# Mutating a minibinder against a YhcG N-terminal domain

A histidine on one helix of the target, a bacterial YhcG N-terminal domain-containing protein, met a phenylalanine, an aspartate and a tyrosine of the starting 78-residue minibinder. All structures and binding outcomes described here were computed, not measured.

Target sequence: MNELENKDYIQILISLKERILQAQYNSYSAVNSEMTLAYLDIGKTISEKTKTGWGTSVIKQLSVDLQAEFVGVKGFSERNLHRMKLIYEELEANSISPQAVAKLHWGHTSLIFSKIKDKAEREFYIQKAKTKRGVEAF

Starting binder: SEEEEDEAQDEFEELMAKRVKKRLKENPEVTTLEELDELFDDVAEELQEENPALFAAAGIYGQAGFNPRWRRAARARQ

Predicted starting complex, target first:
Amino acid sequence: MNELENKDYIQILISLKERILQAQYNSYSAVNSEMTLAYLDIGKTISEKTKTGWGTSVIKQLSVDLQAEFVGVKGFSERNLHRMKLIYEELEANSISPQAVAKLHWGHTSLIFSKIKDKAEREFYIQKAKTKRGVEAF
Amino acid sequence: SEEEEDEAQDEFEELMAKRVKKRLKENPEVTTLEELDELFDDVAEELQEENPALFAAAGIYGQAGFNPRWRRAARARQ
């Protein structure tokens, strides 16, 4: 290939690589959004059932059963199920819809509500999530 | 084991939180939730490069399908 053909080929390759990366990102984003909503549904269920008699032994059994059913899916440890409950309860207490946080990676959401200790910093995240209305989050 | 995954996730999350806090002090213009999510991805990518084994072991961060580099590459095209 001459220099002009090589340059054209390199530009085409760059464009195709970017299209593939964009397709991968869009697919990941959709999966993350649906999984975040599923995790919050789990948290809601646990929150409601612990008010009506579920104890820690039931949550542990749920963790075992979910991990057995969904082999290879990480995040269903007993500790993470309790985190799903707590995150759901904090969103509900602040009137934040699950859709508002569904655009975040679940790990980042979990980090914010579990490890970021500064109240002003957490309040910043909460206020940003609350500025959205209806099904169109953010 | 489940305990090992939780421990790795906790260790990774502590490194994330420390570095994110430093990065936010250095970048006060970050004010939207989307910008914050992107900053978290950048930090996750840095930590993944520094310790791939910890990242892979870190529970929900090590789950197949999460690739912090994808967001950076997709944004660069736009």
């Amino acid at each position: 290939m001459n220099e002009l053909e090589n340059k054209d080929y390199i530009q085409i390759l760059i464009s195709l690589k970017e299209r593939i990366l964009q397709a991968q990102y869009n697919s990941y984003s959709a999966v993350n959004s649906e999984m975040t909503l599923a995790y919050l549904d789990i948290g809601k269920t646990i929150s409601e059932k612990t008010k009506t008699g579920w104890g820690t032994s039931v949550i542990k059994q749920l963790s075992v059963d979910l991990q057995a059913e969904f082999v290879g899916v990480k995040g269903f440890s007993e500790r993470n199920l309790h985190r799903m409950k707590l995150i759901y309860e904090e969103l509900e207490a602040n009137s934040i819809s699950p859709q508002a946080v569904a655009k975040l990676h679940w790990g980042h959401t979990s980090l914010i509500f579990s490890k970021i200790k500064d109240k002003a910093e957490r309040e910043f995240y909460i206020q940003k999530a609350k500025t959205k209305r209806g099904v169109e989050a953010f | 084991s489940e305990e090992e995954e939780d421990e790795a996730q906790d260790e990774f999350e502590e490194l994330m939180a420390k570095r994110v806090k430093k990065r936010l002090k250095e970048n006060p213009e970050v004010t939207t939730l989307e910008e914050l999510d992107e900053l978290f991805d950048d930090v996750a990518e840095e930590l993944q490069e520094e310790n791939p084994a910890l990242f892979a072991a870190a529970g929900i961060y090590g789950q197949a399908g999460f690739n912090p580099r994808w967001r950076r590459a997709a944004r660069a095209r736009q």

That histidine was H108. Around it, binder helix 1 faced the target's basic R79, R83 and K115, helix 2 covered a hydrophobic patch including L104 and Y125, and helix 4 lay against Y25 and Y28. Each trial mutated the parent, meaning the best binder so far.

## Trial 1: E13Q/L36V

Binder E13 formed a salt bridge with target R83 and rested against L111 and K115, while binder L36 touched target F124 and Y125. Predicted affinity seemed about the same as the parent's, so the parent stayed. Q13 hydrogen-bonded to target R83 and S110, and the shorter V36 had no steady contact. Either both changes were mild or they offset each other.

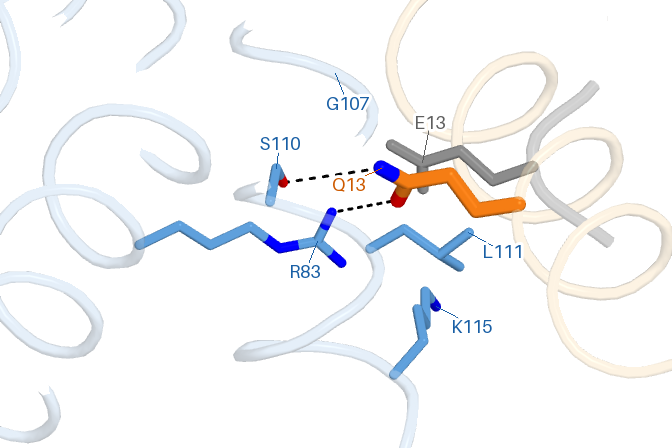
E13Q, with the old side chain gray, the new one orange, and target R83, S110, L111 and K115 blue. These views use one predicted model apiece and draw its polar contacts as dashes; only those that persist from model to model count as bonds in the text.

## Trial 2: Y61F

Binder Y61 lay against target H105, G107 and H108, hydrogen-bonding to the G107 and H108 backbone and the H108 side chain. In this binder, Y61F was predicted to be roughly neutral, and it was not kept. F61 touched only target G107, and binder D41 lost its bond to H108. New salt bridges from binder E5 and E13 to target K74 and K115 may have compensated.

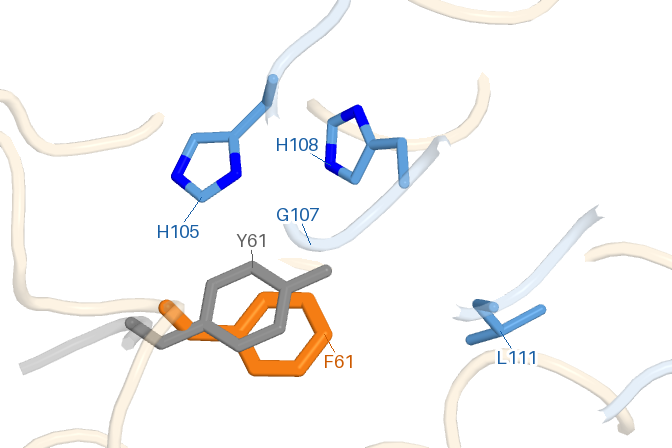
Y61F beside target H105, G107, H108 and L111.

## Trial 3: A64P/Q78M

Binder A64 had no steady target contact, and the terminal Q78 only grazed target Q22. The affinity prediction was an improvement, and this variant became the parent. M78 settled against target Y25, whose ring suits a flexible nonpolar side chain. P64 made no steady contact but may have stiffened its loop. Binder Q63 gained a hydrogen bond to target Y39, and binder E5 reached target K74 and G75. Neither mutation can be credited alone.

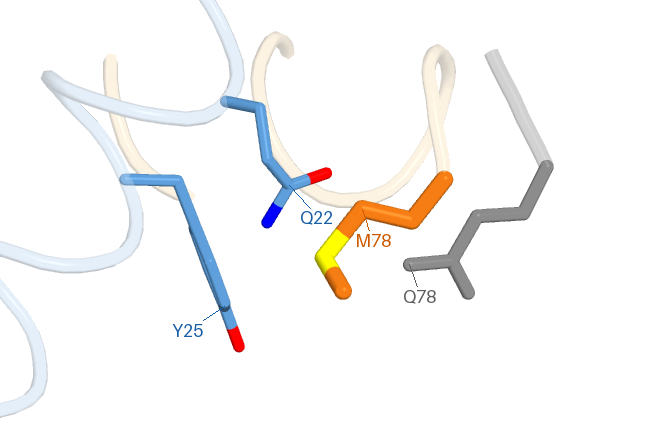
Q78M beside target Q22 and Y25.

## Trial 4: L24D/A57Y

Binder L24 leaned on target Y125, and binder A57 brushed target K74. The variant's modelled affinity appeared lower than the parent's, and it was dropped. D24 formed a salt bridge with target K128, while Y57 found no steady partner. An ion pair may not have repaid the lost hydrophobic packing, though the bulky tyrosine could also have contributed.

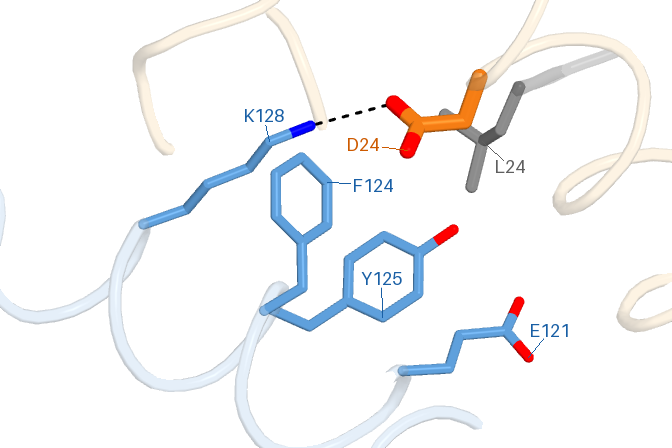
L24D beside target E121, F124, Y125 and K128.

## Trial 5: F40L

Binder F40, on helix 2, nestled against target H108, L111 and I112. Introducing leucine was a predicted setback for binding, so F40 stayed. L40 reached only H108, and binder Q63 lost its bond to target Y39. The smaller side chain probably could not fill the space that the ring had covered.

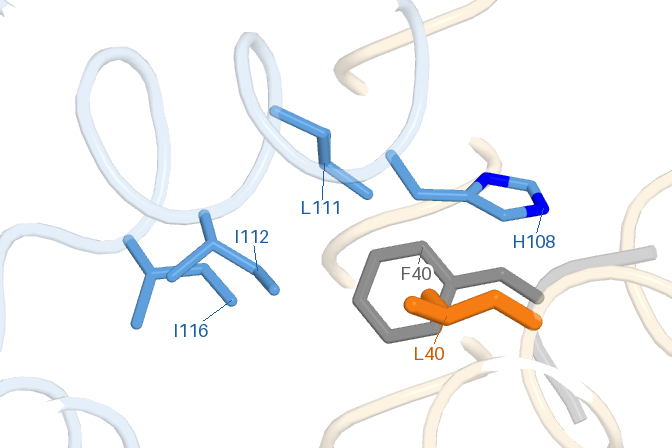
F40L among target H108, L111, I112 and I116.

## Trial 6: D37L/G62E

Binder D37 touched target L104 and hydrogen-bonded to the H105 backbone, while binder G62 skimmed target K74. The computed result was a steep decline in affinity, and the parent stood. L37 still touched L104 but could not make the hydrogen bond, and E62 had no steady contact. The missing bond is one plausible cause. Another is loop strain, since glycine allows backbone shapes that other residues resist.

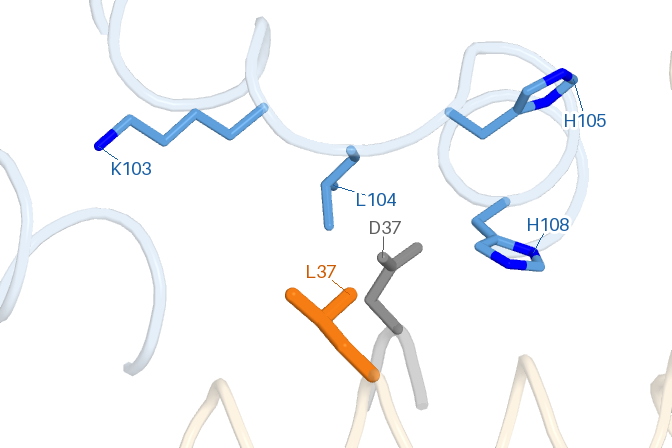
D37L beside target K103, L104, H105 and H108.

## Trial 7: F66P/A74Q

In the parent, loop residue F66 sat against target H105 and H108, and binder A74 against target Y25. Predicted affinity came out lower, and neither mutation was kept. P66 contacted target Y28 instead, Q74 hydrogen-bonded to target Q22, and binder Y61 lost its bond to the H108 backbone. Losing the ring beside the histidines may have hurt, as may giving up alanine's contact with Y25.

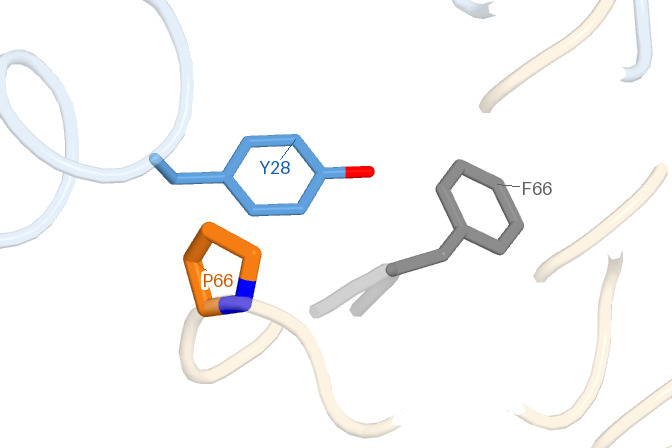
F66P near target Y28, with the old binder superimposed on the new pose.

## Trial 8: E5Q/M16E

Binder E5 touched target K74 and hydrogen-bonded to the G75 backbone, while binder M16 rested on target L111. Together, the mutations were expected to weaken binding and were set aside. Q5 kept only the K74 contact. E16 stayed on L111 and bonded to target H108, while binder Y61 lost its bond to that residue's backbone. A carboxylate against leucine may have been costly, as may the loss of charge near K74.

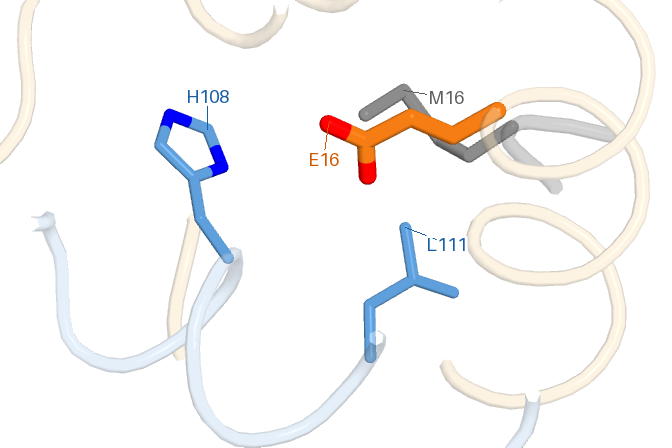
M16E beside target H108 and L111.

## Trial 9: E5F

Here binder E5, the helix 1 partner of target K74 and G75, became aromatic. The affinity prediction was a decline from the parent, which was retained. F5 lay against both residues without the hydrogen bond. Binder E2 rearranged its contacts, and the backbone of binder A56 lost its bond to K74. Nonpolar contact apparently did not replace what an acid offered beside this lysine.

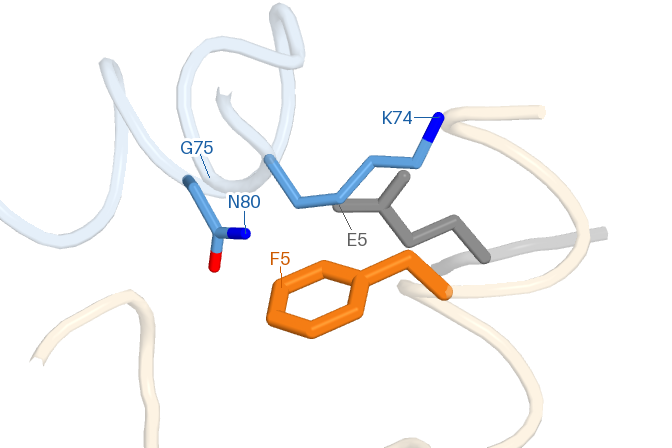
E5F beside target K74, G75 and N80.

## Trial 10: E5Q

This mutation alone removed the charge of binder E5, next to target K74 and G75, while nearly preserving its shape. Modelled affinity seemed lower than the parent's, so E5 stayed. Q5 made only glancing contact with either residue. Together with E5F, this suggested that the negative charge mattered, and that trial 8 could not be blamed on M16E alone.

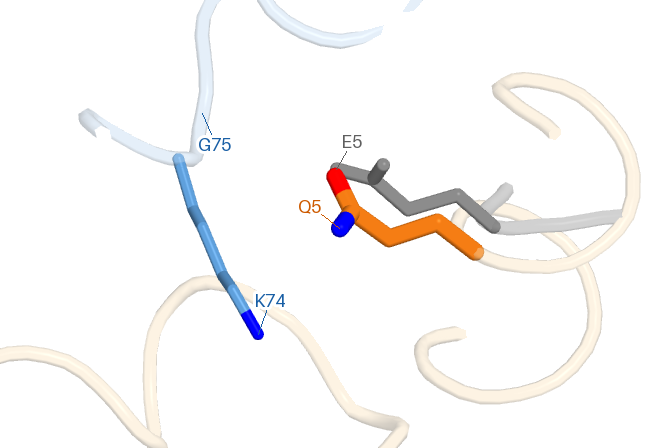
E5Q beside target K74 and G75.

## Trial 11: E34F

Binder E34, on helix 2, scarcely reached target K103. Placed in this binder, phenylalanine was a predicted setback and was discarded. F34 gained packing against target A137 and F138, so the contacts did not explain the decline. Perhaps the glutamate had supplied a longer-range attraction to nearby basic residues.

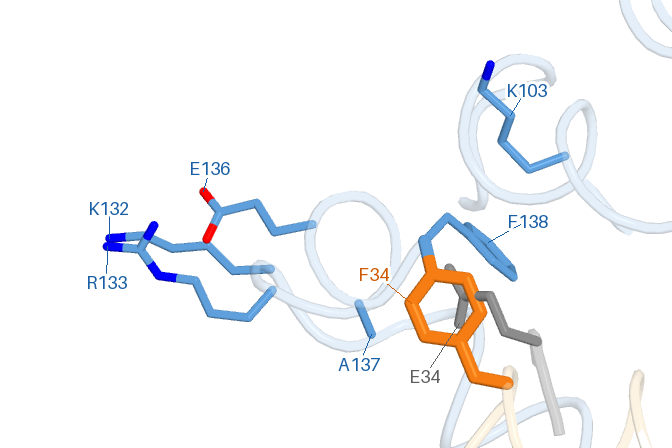
E34F near target K103, R133, A137 and F138.

## Trial 12: F66Y

Binder F66, lying against target H105 and H108, received a hydroxyl group. Computed affinity improved, and this variant became the parent. Y66 kept both histidine contacts and added a hydrogen bond to H108, although binder E5 and Q63 lost their bonds to target G75 and Y39. Tyrosine probably helped by preserving the ring's fit while giving the histidine a polar partner.

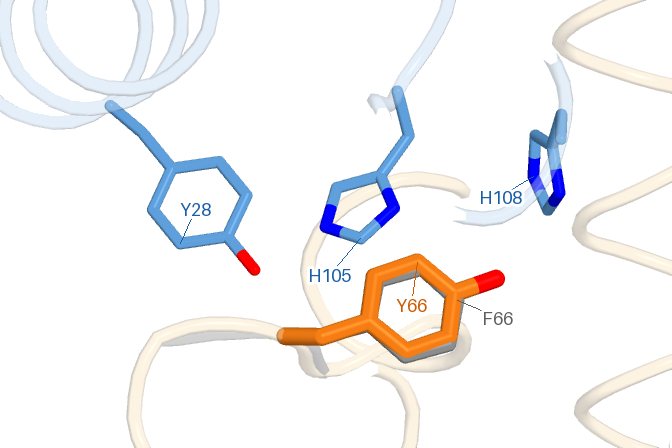
F66Y beside target Y28, H105 and H108.

## Trial 13: L33Y/D41Y

Binder L33 touched target L104, K128 and A129, and binder D41 hydrogen-bonded to target H108. Predicted affinity looked much like the parent's, and the parent remained. Y33 spread across target A100, K103, L104, I126 and A129 and bonded to the Y125 and I126 backbone. Y41 rested on H108 and bonded to target N32. However, binder L36 and F40 lost contact with target F124 and Y125, respectively, so the larger rings may simply have traded old interactions for new.

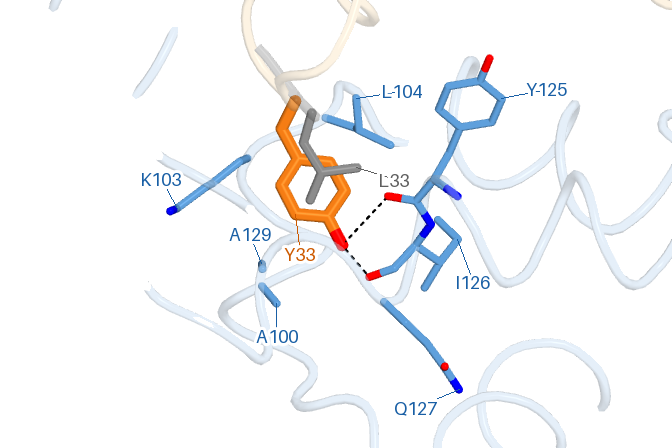
L33Y among target A100, K103, L104, Y125, I126 and A129.

## Trial 14: R71Y

Binder R71, on helix 4, had contacted target Y25 in the starting design but only grazed target H105 in this parent. Introducing tyrosine was a large predicted setback, so R71 stayed. Y71 packed against target Y25 and Y28, while binder Y66 lost its packing on H108. The new ring may have pulled the neighboring loop out of position.

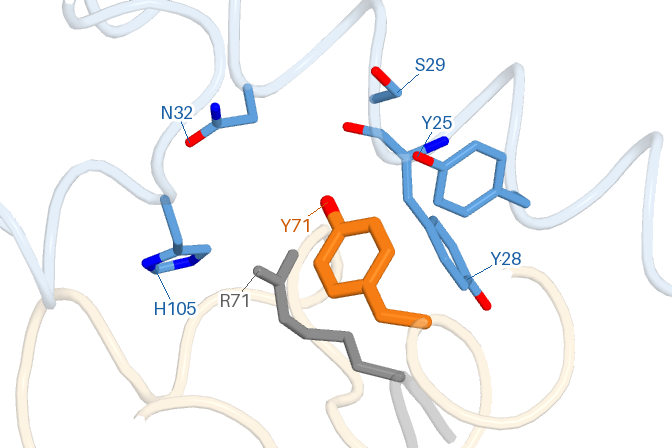
R71Y near target Y25, Y28, N32 and H105.

## Trial 15: Y66I

Binder Y66 touched target H105 and H108 and hydrogen-bonded to the latter. The affinity prediction for isoleucine was a sharp decline, and Y66 was retained. I66 contacted target Y28 and H105 but no longer H108. As with proline, a nonaromatic side chain seemed unable to reach the histidine that phenylalanine could touch and tyrosine could also bond to.

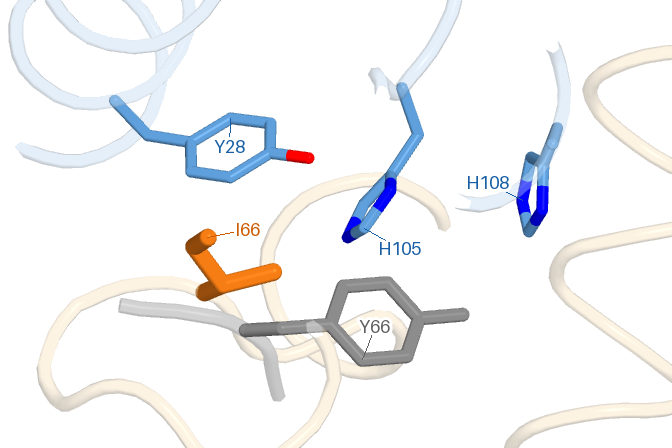
Y66I beside target Y28, H105 and H108.

## Trial 16: E14F

Binder E14, on helix 1, formed a salt bridge with target K115. The variant's modelled affinity appeared far lower than the parent's, and it was dropped. F14 had no steady contact, and binder Y66 and A74 lost their packing on target H108 and Y25. The likely cost was the broken ion pair, compounded by shifts elsewhere.

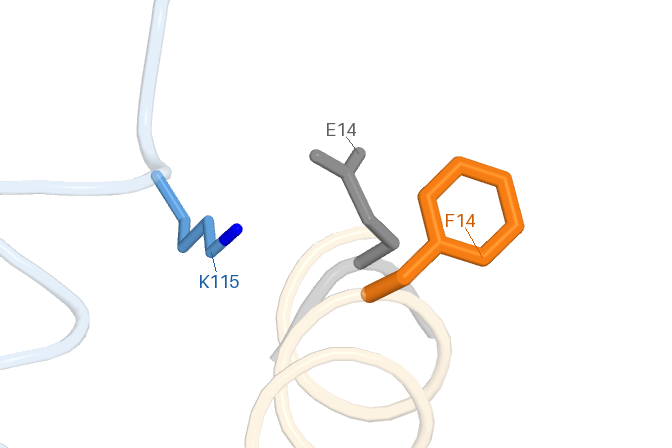
E14F beside target K115.

## Trial 17: E34M/D41T

Binder E34 lightly touched target K103, and binder D41 hydrogen-bonded to target H108. In this binder, the pair was predicted to be a major setback and was not kept. M34 still only brushed K103, T41 hardly reached H108, and binder Y61 lost its bonds to H108, though binder D37 gained one. Disruption around the histidine may have contributed, but Y61F had shed similar bonds with little effect, so the contacts did not fully explain the drop. Removing two negative charges may also have mattered.

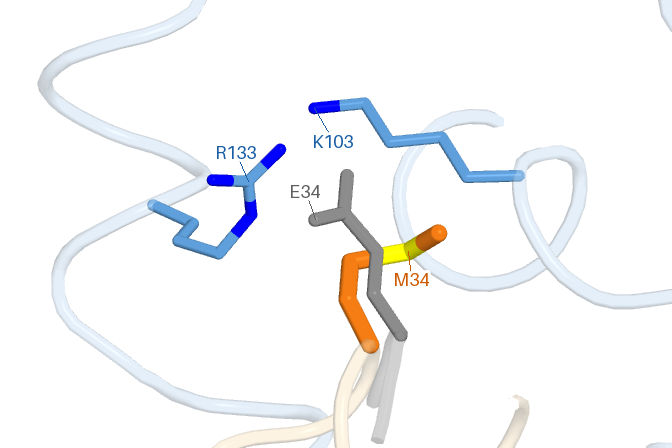
E34M near target K103 and R133.

## The final design

The best design was A64P/F66Y/Q78M, from trial 12. It was predicted to bind far better than the starting design, with a confidently modelled interface.

Final binder: SEEEEDEAQDEFEELMAKRVKKRLKENPEVTTLEELDELFDDVAEELQEENPALFAAAGIYGQPGYNPRWRRAARARM

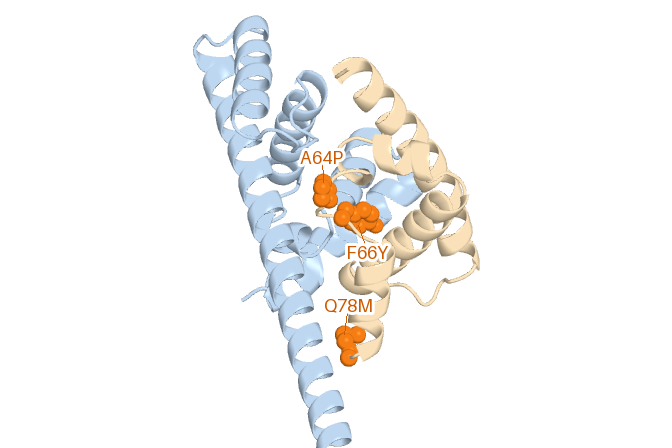
The final complex, with the target pale blue, the binder pale orange, and side chains that differ from the start as orange spheres.

## What this target wants from a binder

Around target H108, the predictions favored aromatic rings: phenylalanine at binder position 40 and tyrosine at 66, where the hydroxyl added a hydrogen bond. Aliphatic replacements fared worse at both, whereas the hydroxyl of binder Y61 was dispensable.

Along helix 1, they favored acids facing the target's basic residues, most clearly binder E5 near K74 and E14 near K115. Binder D6 and D10 also formed salt bridges but were never varied. Evidence from paired mutations more tentatively supported keeping binder M16 and L24 nonpolar and retaining D37, D41 and G62. P64 and M78 were favored as a pair, although M78 was not among the final interface contacts.

The predictions argued against swapping charged binder residues for aromatic ones merely to add packing. E5F, E34F and R71Y each made new contacts, yet each lowered the expected affinity.